User: The target is the flagellar brake protein from Thalassomonas.

Target sequence: MNIATLSGEKGLLLLPVNAHVVLNIHLSAALNEKLKSVYIGKQPKSALLFQMPAKVKHAALLQEGHIATVRAVSMEGEGAILAFNTTILRFYSPPFAMIATTIPDKVQLKLIRNEPRFKLEMTAEVARQACKVQGWLEDISCNGCCFCCPLLPQELKSDRVTILLKESETSQQYQLVGRVKNYRNVKNYDYIGISFEDNSKEMIQQLLQSIILKGSRDF

Starting binder: MSNLYLKYYNFSEFTPEDKQELLKIIFDLLVEMDDISDEDGSGFGFTFEKFFEELEKRLLEKAKKQ

A model of the two together, with the target as the first chain:
């Protein structure tokens, strides 16, 4: 399971104008108004704007200051579900029937496939004790990766290894720990599958967030 | 075309038509899933275990109709 947390500014880049959303307004502790709506746009640094649907079951209870959640799905790239909390600022009457909300501080993102593998060409170093080798990652997921190099030392074909990565665009470094699960040789290259240990979970989540943001920056 | 379930679980590439179909299925789930306590702090209002269980059911149902 990997949930990425983005700043509101960056996360909203993933929400296209005219996207269908679920706007769930919390009217009270026991009562919600769940609306199918459409994202109209953003007034920069001020508000988000959504369509006011024609059918609202508890229209008389709607008021400014209600907390709401917004949920959406984006099929760009790998596909993801977006969610964020917001506060209702204003309801507008026809002819501009809209709902204005605060701009969220954070947007939560979940990939639609539970364990996607991201293909990449990221240079990496795999090490165990004093033995190390330079190579690259063929792919990565929240649970593991595939490392490739021309000639893998025997000491690195099994057991627990450390993986050092440097993300080329940000120069951010990641140190991950995992266990080698398989080895194969194909066309003069050695490949190992590595399963990550739980103590690397935070760094893996940070790396996956960076990968997701790169794939969606062209929105 | 018709085997969106297999494509989903084999991590196969989606066509634009697959994406439209999957988007509808997922959005319907986002509408229909009951809100629960946001105990994990995700902001989604449901557990992803439950969400993916329901998604699998719908993908299987669609595959059976074909």
């Amino acid at each position: 399971m990997n949930i990425a947390t983005l700043s509101g500014e960056k996360g909203l880049l993933l929400l296209p104008v005219n996207a269908h959303v679920v706007l769930n307004i919390h009217l009270s502790a026991a009562l919600n108004e769940k609306l199918k709506s459409v994202y109209i746009g953003k007034q920069p640094k001020s508000a988000l704007l959504f369509q006011m649907p024609a059918k609202v079951k508890h229209a008389a209870l709607l008021q400014e200051g209600h907390i709401a959640t917004v949920r959406a799905v984006s099929m760009e790239g790998e596909g993801a579900i977006l969610a964020f909390n917001t506060t209702i600022l204003r309801f507008y009457s026809p002819p501009f029937a809209m709902i204005a909300t605060t701009i969220p501080d954070k947007v939560q993102l979940k990939l639609i496939r539970n364990e996607p593998r991201f293909k990449l060409e990221m240079t990496a170093e795999v090490a165990r004790q004093a033995c190390k080798v330079q190579g690259w990652l063929e792919d990565i997921s929240c649970n593991g990766c595939c490392f490739c190099c021309p000639l893998l030392p025997q000491e690195l074909k099994s057991d627990r290894v450390t993986i050092l990565l440097k993300e080329s665009e940000t120069s951010q470094q990641y140190q991950l720990v995992g266990r080698v699960k398989n080895y194969r040789n194909v066309k003069n290259y050695d490949y190992i599958g590595i399963s990550f240990e739980d103590n690397s979970k935070e760094m893996i989540q940070q790396l996956l967030q960076s990968i997701i943001l790169k794939g969606s920056r062209d929105f | 075309m018709s085997n969106l379930y297999l494509k989903y679980y084999n991590f196969s590439e989606f066509t634009p038509e697959d994406k439209q179909e999957l988007l509808k299925i997922i959005f319907d789930l986002l509408v229909e899933m009951d809100d629960i306590s946001d105990e994990d702090g995700s902001g989604f209002g449901f557990t992803f275990e439950k969400f993916f269980e329901e998604l699998e059911k719908r993908l299987l149902e669609k595959a059976k109709k074909q």

Reply: Every structure and binding effect here is a computational prediction, not a measurement.

User: Binder L30, in helix 2, touches target R71, A72 and I81, and loop residue F46 touches R71. Could L to H at position 30 and F to Y at position 46 give a tighter hold?

Reply: No, the predicted hold is looser, so the start remains the working design. H30 adds target V22 and a hydrogen bond to the A72 backbone, while Y46 still meets R71. Both replacements add polarity, which may suit this largely nonpolar patch poorly.

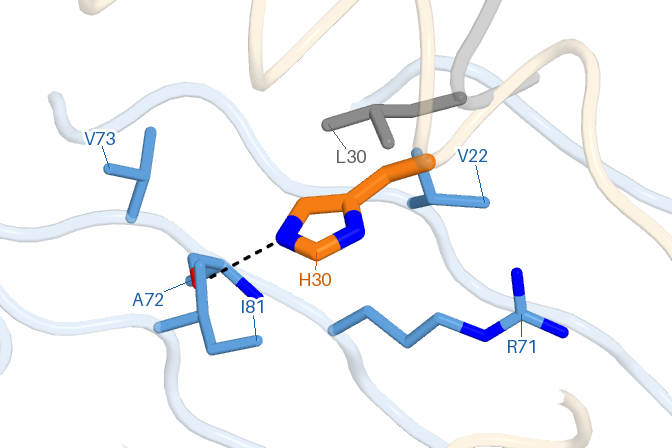
L to H at position 30 near target V22, R71, A72 and I81, with the old side chain gray, the new orange and target residues blue. Dashes in these pictures mark polar contacts in a single prediction; only those that persist from model to model count as bonds in the text.

User: Binder loop residue G43 grazes target T69, A83 and N85, and G45 grazes R71. How does binding shift with G to L at positions 43 and 45?

Reply: Predicted binding shifts upward, and this mutant becomes the working design. L43 lies against target A83, F84, N85 and Q108, with a backbone hydrogen bond to Q108, and L45 meets R71. The leucines probably cover surface that glycine leaves bare.

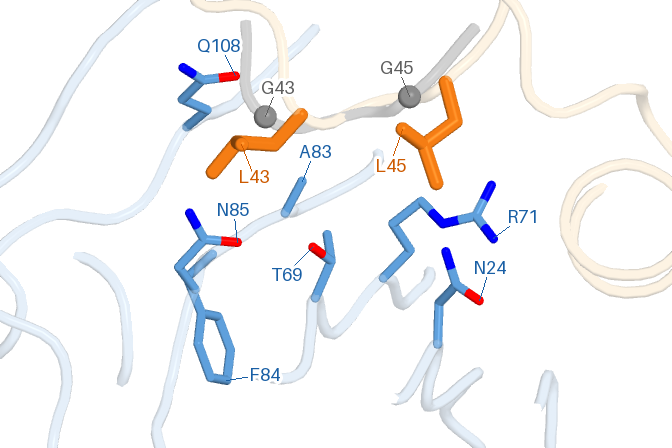
G to L at positions 43 and 45, near target R71, A83, F84, N85 and Q108.

User: Binder F27, in helix 2, rests on target H20, V21, V22 and K36, and L43 covers A83 to N85 and Q108. Tell me whether F to Y at position 27 and L to T at position 43 affect binding.

Reply: They seem to: predicted binding weakens. Y27 keeps its contacts and hydrogen-bonds to the target backbone at V21 and S37, but T43 only brushes R71 and Q108. Losing leucine's coverage may outweigh the new bonds.

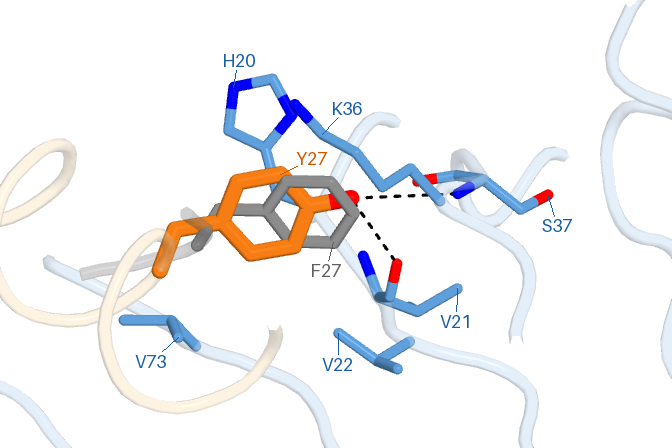
F to Y at position 27, near target H20, V21, V22, K36 and S37.

User: Binder V31, in helix 2, contacts target K34 and K36. Loop residue F44 sits among I3, I81 to A83 and Q108 to K110. I'm deciding whether to order V to W at position 31 with F to Y at position 44. Better or worse?

Reply: Worse; modelled binding drops. W31 adds target V22 and L35, but the binder shifts, and Y44 moves to T69, F84, N85 and Q108. Either the tryptophan's bulk or the tyrosine's hydroxyl could disturb the fit.

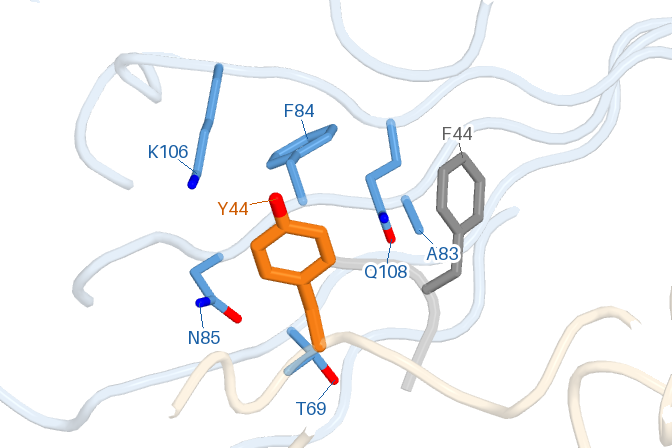
F to Y at position 44, near target T69, F84, N85 and Q108, with the old binder laid onto the new pose.

User: Binder L23, in helix 2, touches target V73 and M75, and L45 touches R71. Do L to T at position 23 and L to G at position 45 make the binder less effective?

Reply: No, it is predicted to be more effective, and both replacements enter the working design. T23 keeps only V73, and G45 hardly reaches R71. However, binder D35 gains a salt bridge to R71 and a hydrogen bond to target N24, and the L43 backbone bonds to R71. Glycine may leave room for these interactions.

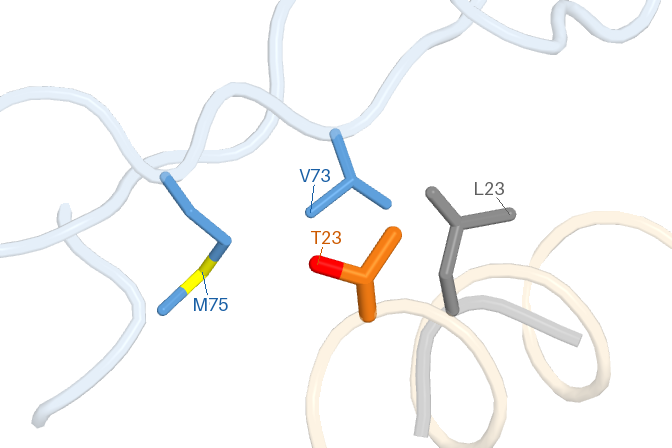
L to T at position 23, near target V73 and M75.

User: Binder L43 contacts target R71, A83 to N85 and Q108, while K64, in helix 3, has no lasting contact. Will the target be bound less tightly after L to G at position 43 and K to E at position 64?

Reply: Yes, less tightly, by prediction. G43 only skims the surface, and binder G41 loses its backbone bond to target Q108. E64 stays clear of the target, so the missing leucine is the likelier cause.

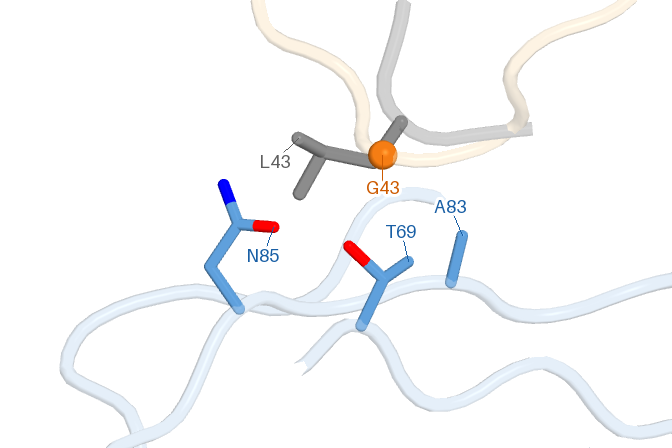
L to G at position 43, near target T69, A83 and N85, with the old binder laid onto the new pose.

User: Binder N10, in helix 1, has no regular partner, and L22, in helix 2, touches target M75 and I112. Could N to R at position 10 and L to F at position 22 tighten the hold?

Reply: No, the computed hold is looser. R10 forms a salt bridge with target E138, and F22 keeps the leucine's partners, but binder S12 and F14 lose target R113. The larger side chains may unsettle that neighboring loop.

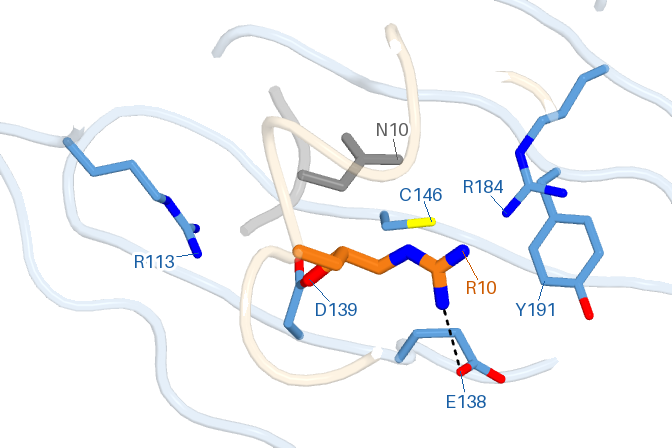
N to R at position 10, near target R113 and E138, with the old binder laid onto the new pose.

User: Binder loop residue F11 lies on target R113 and E115, and F51, in helix 3, on I81. How does binding shift with F to T at position 11 and F to A at position 51?

Reply: It shifts sharply downward in the prediction. T11 only grazes target R113, R117 and K119, while A51 and binder F46 both lose I81. Stripping hydrophobic cover from I81, and perhaps from the binder's core, is a plausible cause.

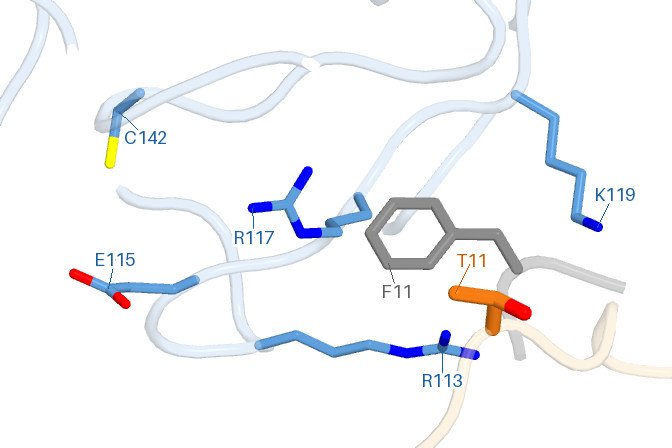
F to T at position 11, near target R113, E115, R117 and K119.

User: Binder loop residue F14 touches target M75 and R113, and K19, in helix 2, touches M75. Tell me whether F to M at position 14 and K to T at position 19 affect binding.

Reply: They don't appear to: predicted binding is about the same, and the working design stands. M14 keeps R113 and T19 keeps M75, so neither the ring nor the charge seems essential.

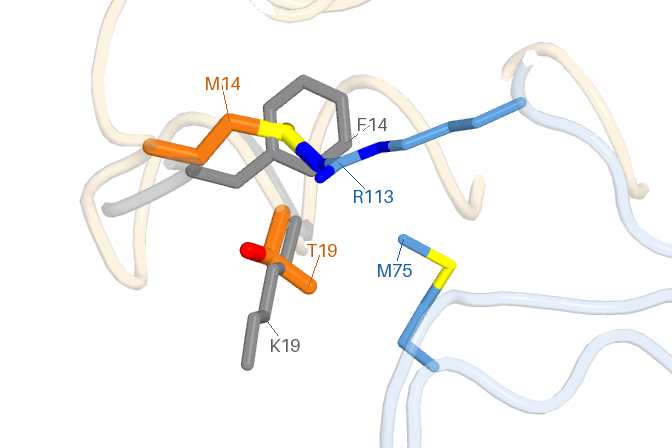
F to M at position 14 and K to T at position 19, near target M75 and R113, with the old binder laid onto the new pose.

User: Binder F44 sits among target I3, I81 to A83 and Q108 to K110, and K64 has no lasting contact. Would F to L at position 44 with K to Q at position 64 be a better or worse mutant to order?

Reply: Much worse; predicted binding drops steeply. L44 keeps I3, I81, K110 and a backbone bond to R71, but loses L82, A83, Q108 and L109. Q64 remains uninvolved. Leucine probably cannot fill the space that the flat ring occupies.

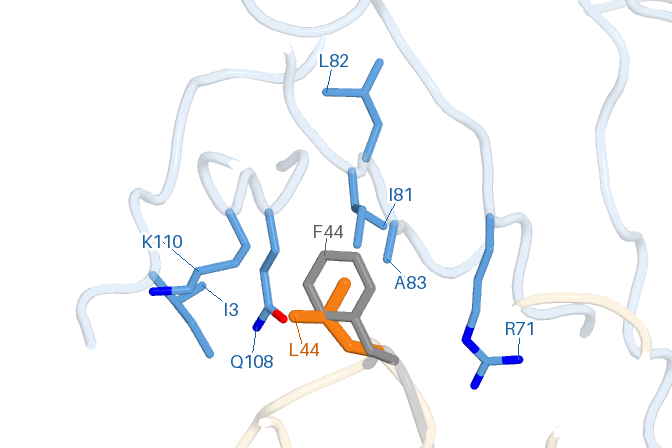
F to L at position 44, near target I3, I81, A83, Q108 and K110.

User: Binder Y5, in helix 1, makes no consistent contact, and F11 lies on target R113 and E115. Do Y to L at position 5 and F to Q at position 11 make the binder less effective?

Reply: No, it is modelled as more effective, and this becomes the working design. L5 stays off the target, and Q11 touches only R113. A long polar side chain may suit these charged surroundings, but no new contact explains the gain, and either replacement could be responsible.

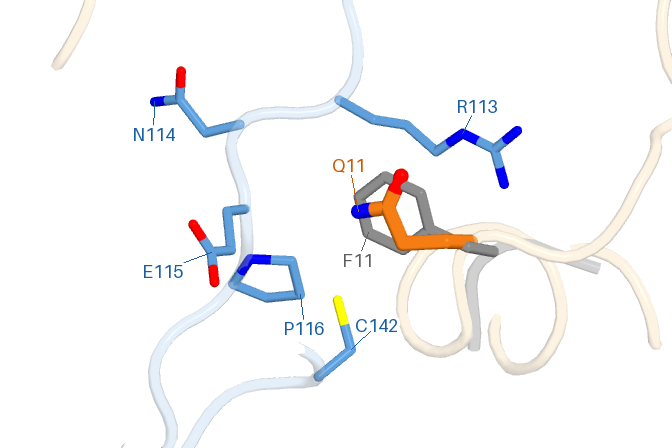
F to Q at position 11, near target R113 and E115.

User: Binder L6, in helix 1, has no regular partner, and L43 covers target A83 to N85 and Q108. Will the target be bound less tightly after L to Y at position 6 and L to R at position 43?

Reply: Yes, the prediction is less tightly. Y6 makes no lasting contact, and R43 keeps all the leucine's partners, so contacts explain little. A positive charge near target R71 may be unfavorable.

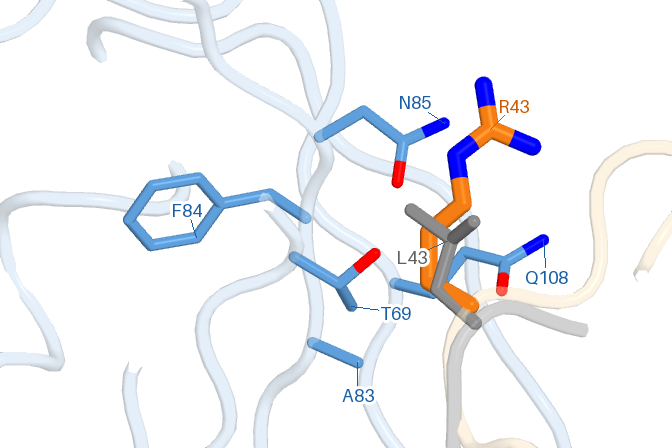
L to R at position 43, near target A83, F84, N85 and Q108.

User: Binder T23 touches target V73, and F27 rests on H20 to V22 and K36. Could T to L at position 23 and F to Q at position 27 give a tighter hold?

Reply: No, a looser hold is expected. L23 regains target M75, but Q27 keeps only H20, and binder V31 loses its backbone bond to target K34. Glutamine likely covers the two valines less well than a ring does.

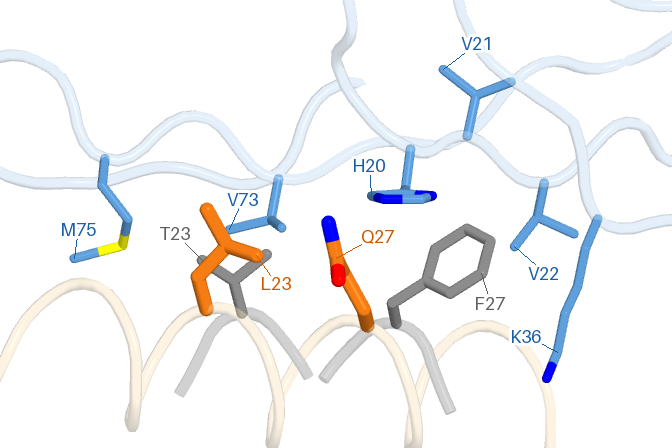
F to Q at position 27 and T to L at position 23, near target H20, V21, V22, V73 and M75.

User: Binder Q11 touches target R113, and L43 contacts R71, A83 to N85 and Q108. How does binding shift with Q to F at position 11 and L to G at position 43?

Reply: Computed binding shifts far downward. F11 reaches target R113, E115 and P116, but G43 makes only glancing contact, and binder G41 again loses Q108. Each replacement undoes part of an earlier gain, so both may contribute.

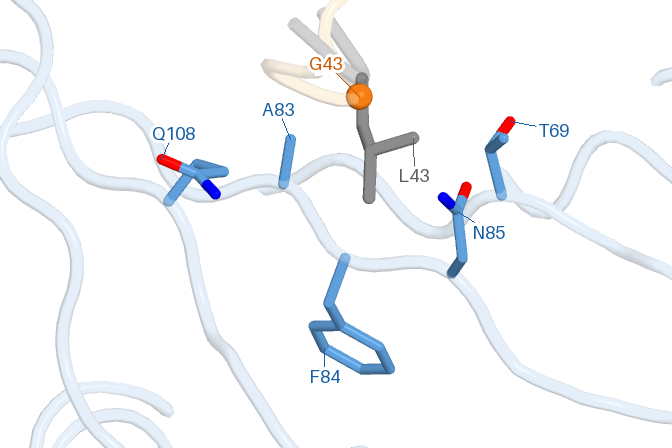
L to G at position 43, near target A83, F84, N85 and Q108.

User: Binder Y9, in helix 1, has no consistent contact, while L43 covers target A83 to N85 and Q108. Tell me whether Y to F at position 9 and L to G at position 43 affect binding.

Reply: They seem to: predicted binding weakens greatly. F9 picks up target P116, F118 and I212, yet G43 gives up the leucine's packing and backbone bonds. The new hydrophobic contacts apparently cannot compensate.

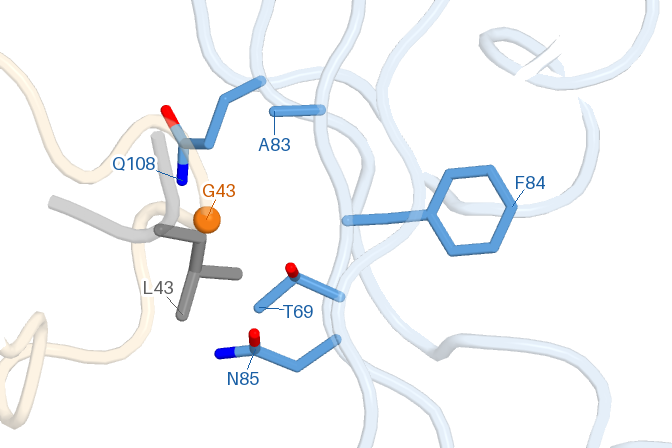
L to G at position 43, near target T69, A83, N85 and Q108.

User: Binder I26, in helix 2, touches target V73 and I112, and F44 sits among I81 to A83, Q108 and K110. Is I to A at position 26 with F to I at position 44 better or worse to order?

Reply: Far worse; predicted binding falls heavily. A26 keeps only V73. I44 meets I3 and K110 and still bonds to R71 through its backbone, but loses I81 to A83 and Q108. Both smaller side chains probably leave gaps.

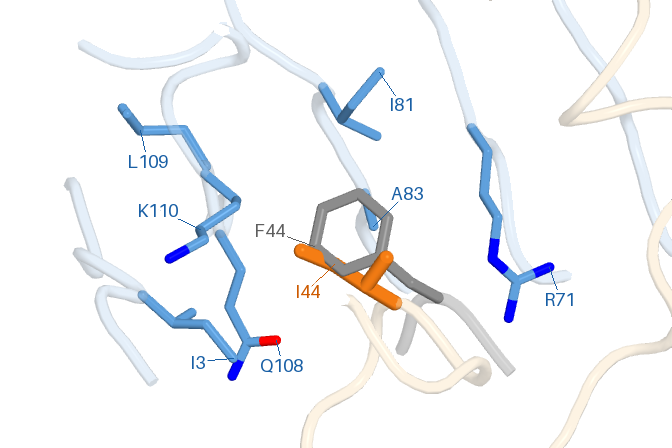
F to I at position 44, near target I3, I81, A83, Q108 and K110.

User: Which design comes out best, and what does this target want?

Reply: The best carries Y to L at position 5, F to Q at position 11, L to T at position 23 and G to L at position 43. It is predicted to bind far better than the start, with a confidently modelled interface.

Final binder: MSNLLLKYYNQSEFTPEDKQELTKIIFDLLVEMDDISDEDGSLFGFTFEKFFEELEKRLLEKAKKQ

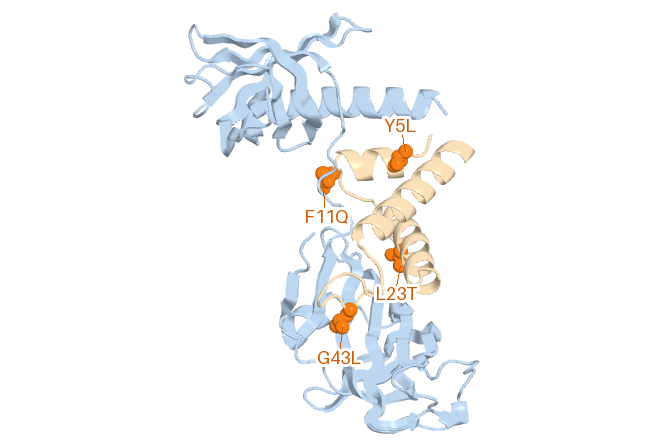
The whole final complex, with the target pale blue, the binder pale orange and side chains that differ from the start as orange spheres.

The predictions favor hydrophobic coverage of the target's strands: binder L43 over target A83 to N85 and Q108, F44 beside I81 to A83, F27 on H20 to V22, I26 on V73 and I112, and L30 and F51 on I81. Around these, binder D35 pairs with target K34 and R71, and backbone hydrogen bonds secure R71, Q108 and R113. The predictions also favor binder T23 with G45, and L5 with Q11, while M14 with T19 is tolerated.

They argue against glycine, threonine or arginine at binder position 43, replacing F27 or F44, shrinking I26 or F51, and trading central packing for extra contacts at the edge. Because the replacements come in pairs, each single-position preference remains an inference.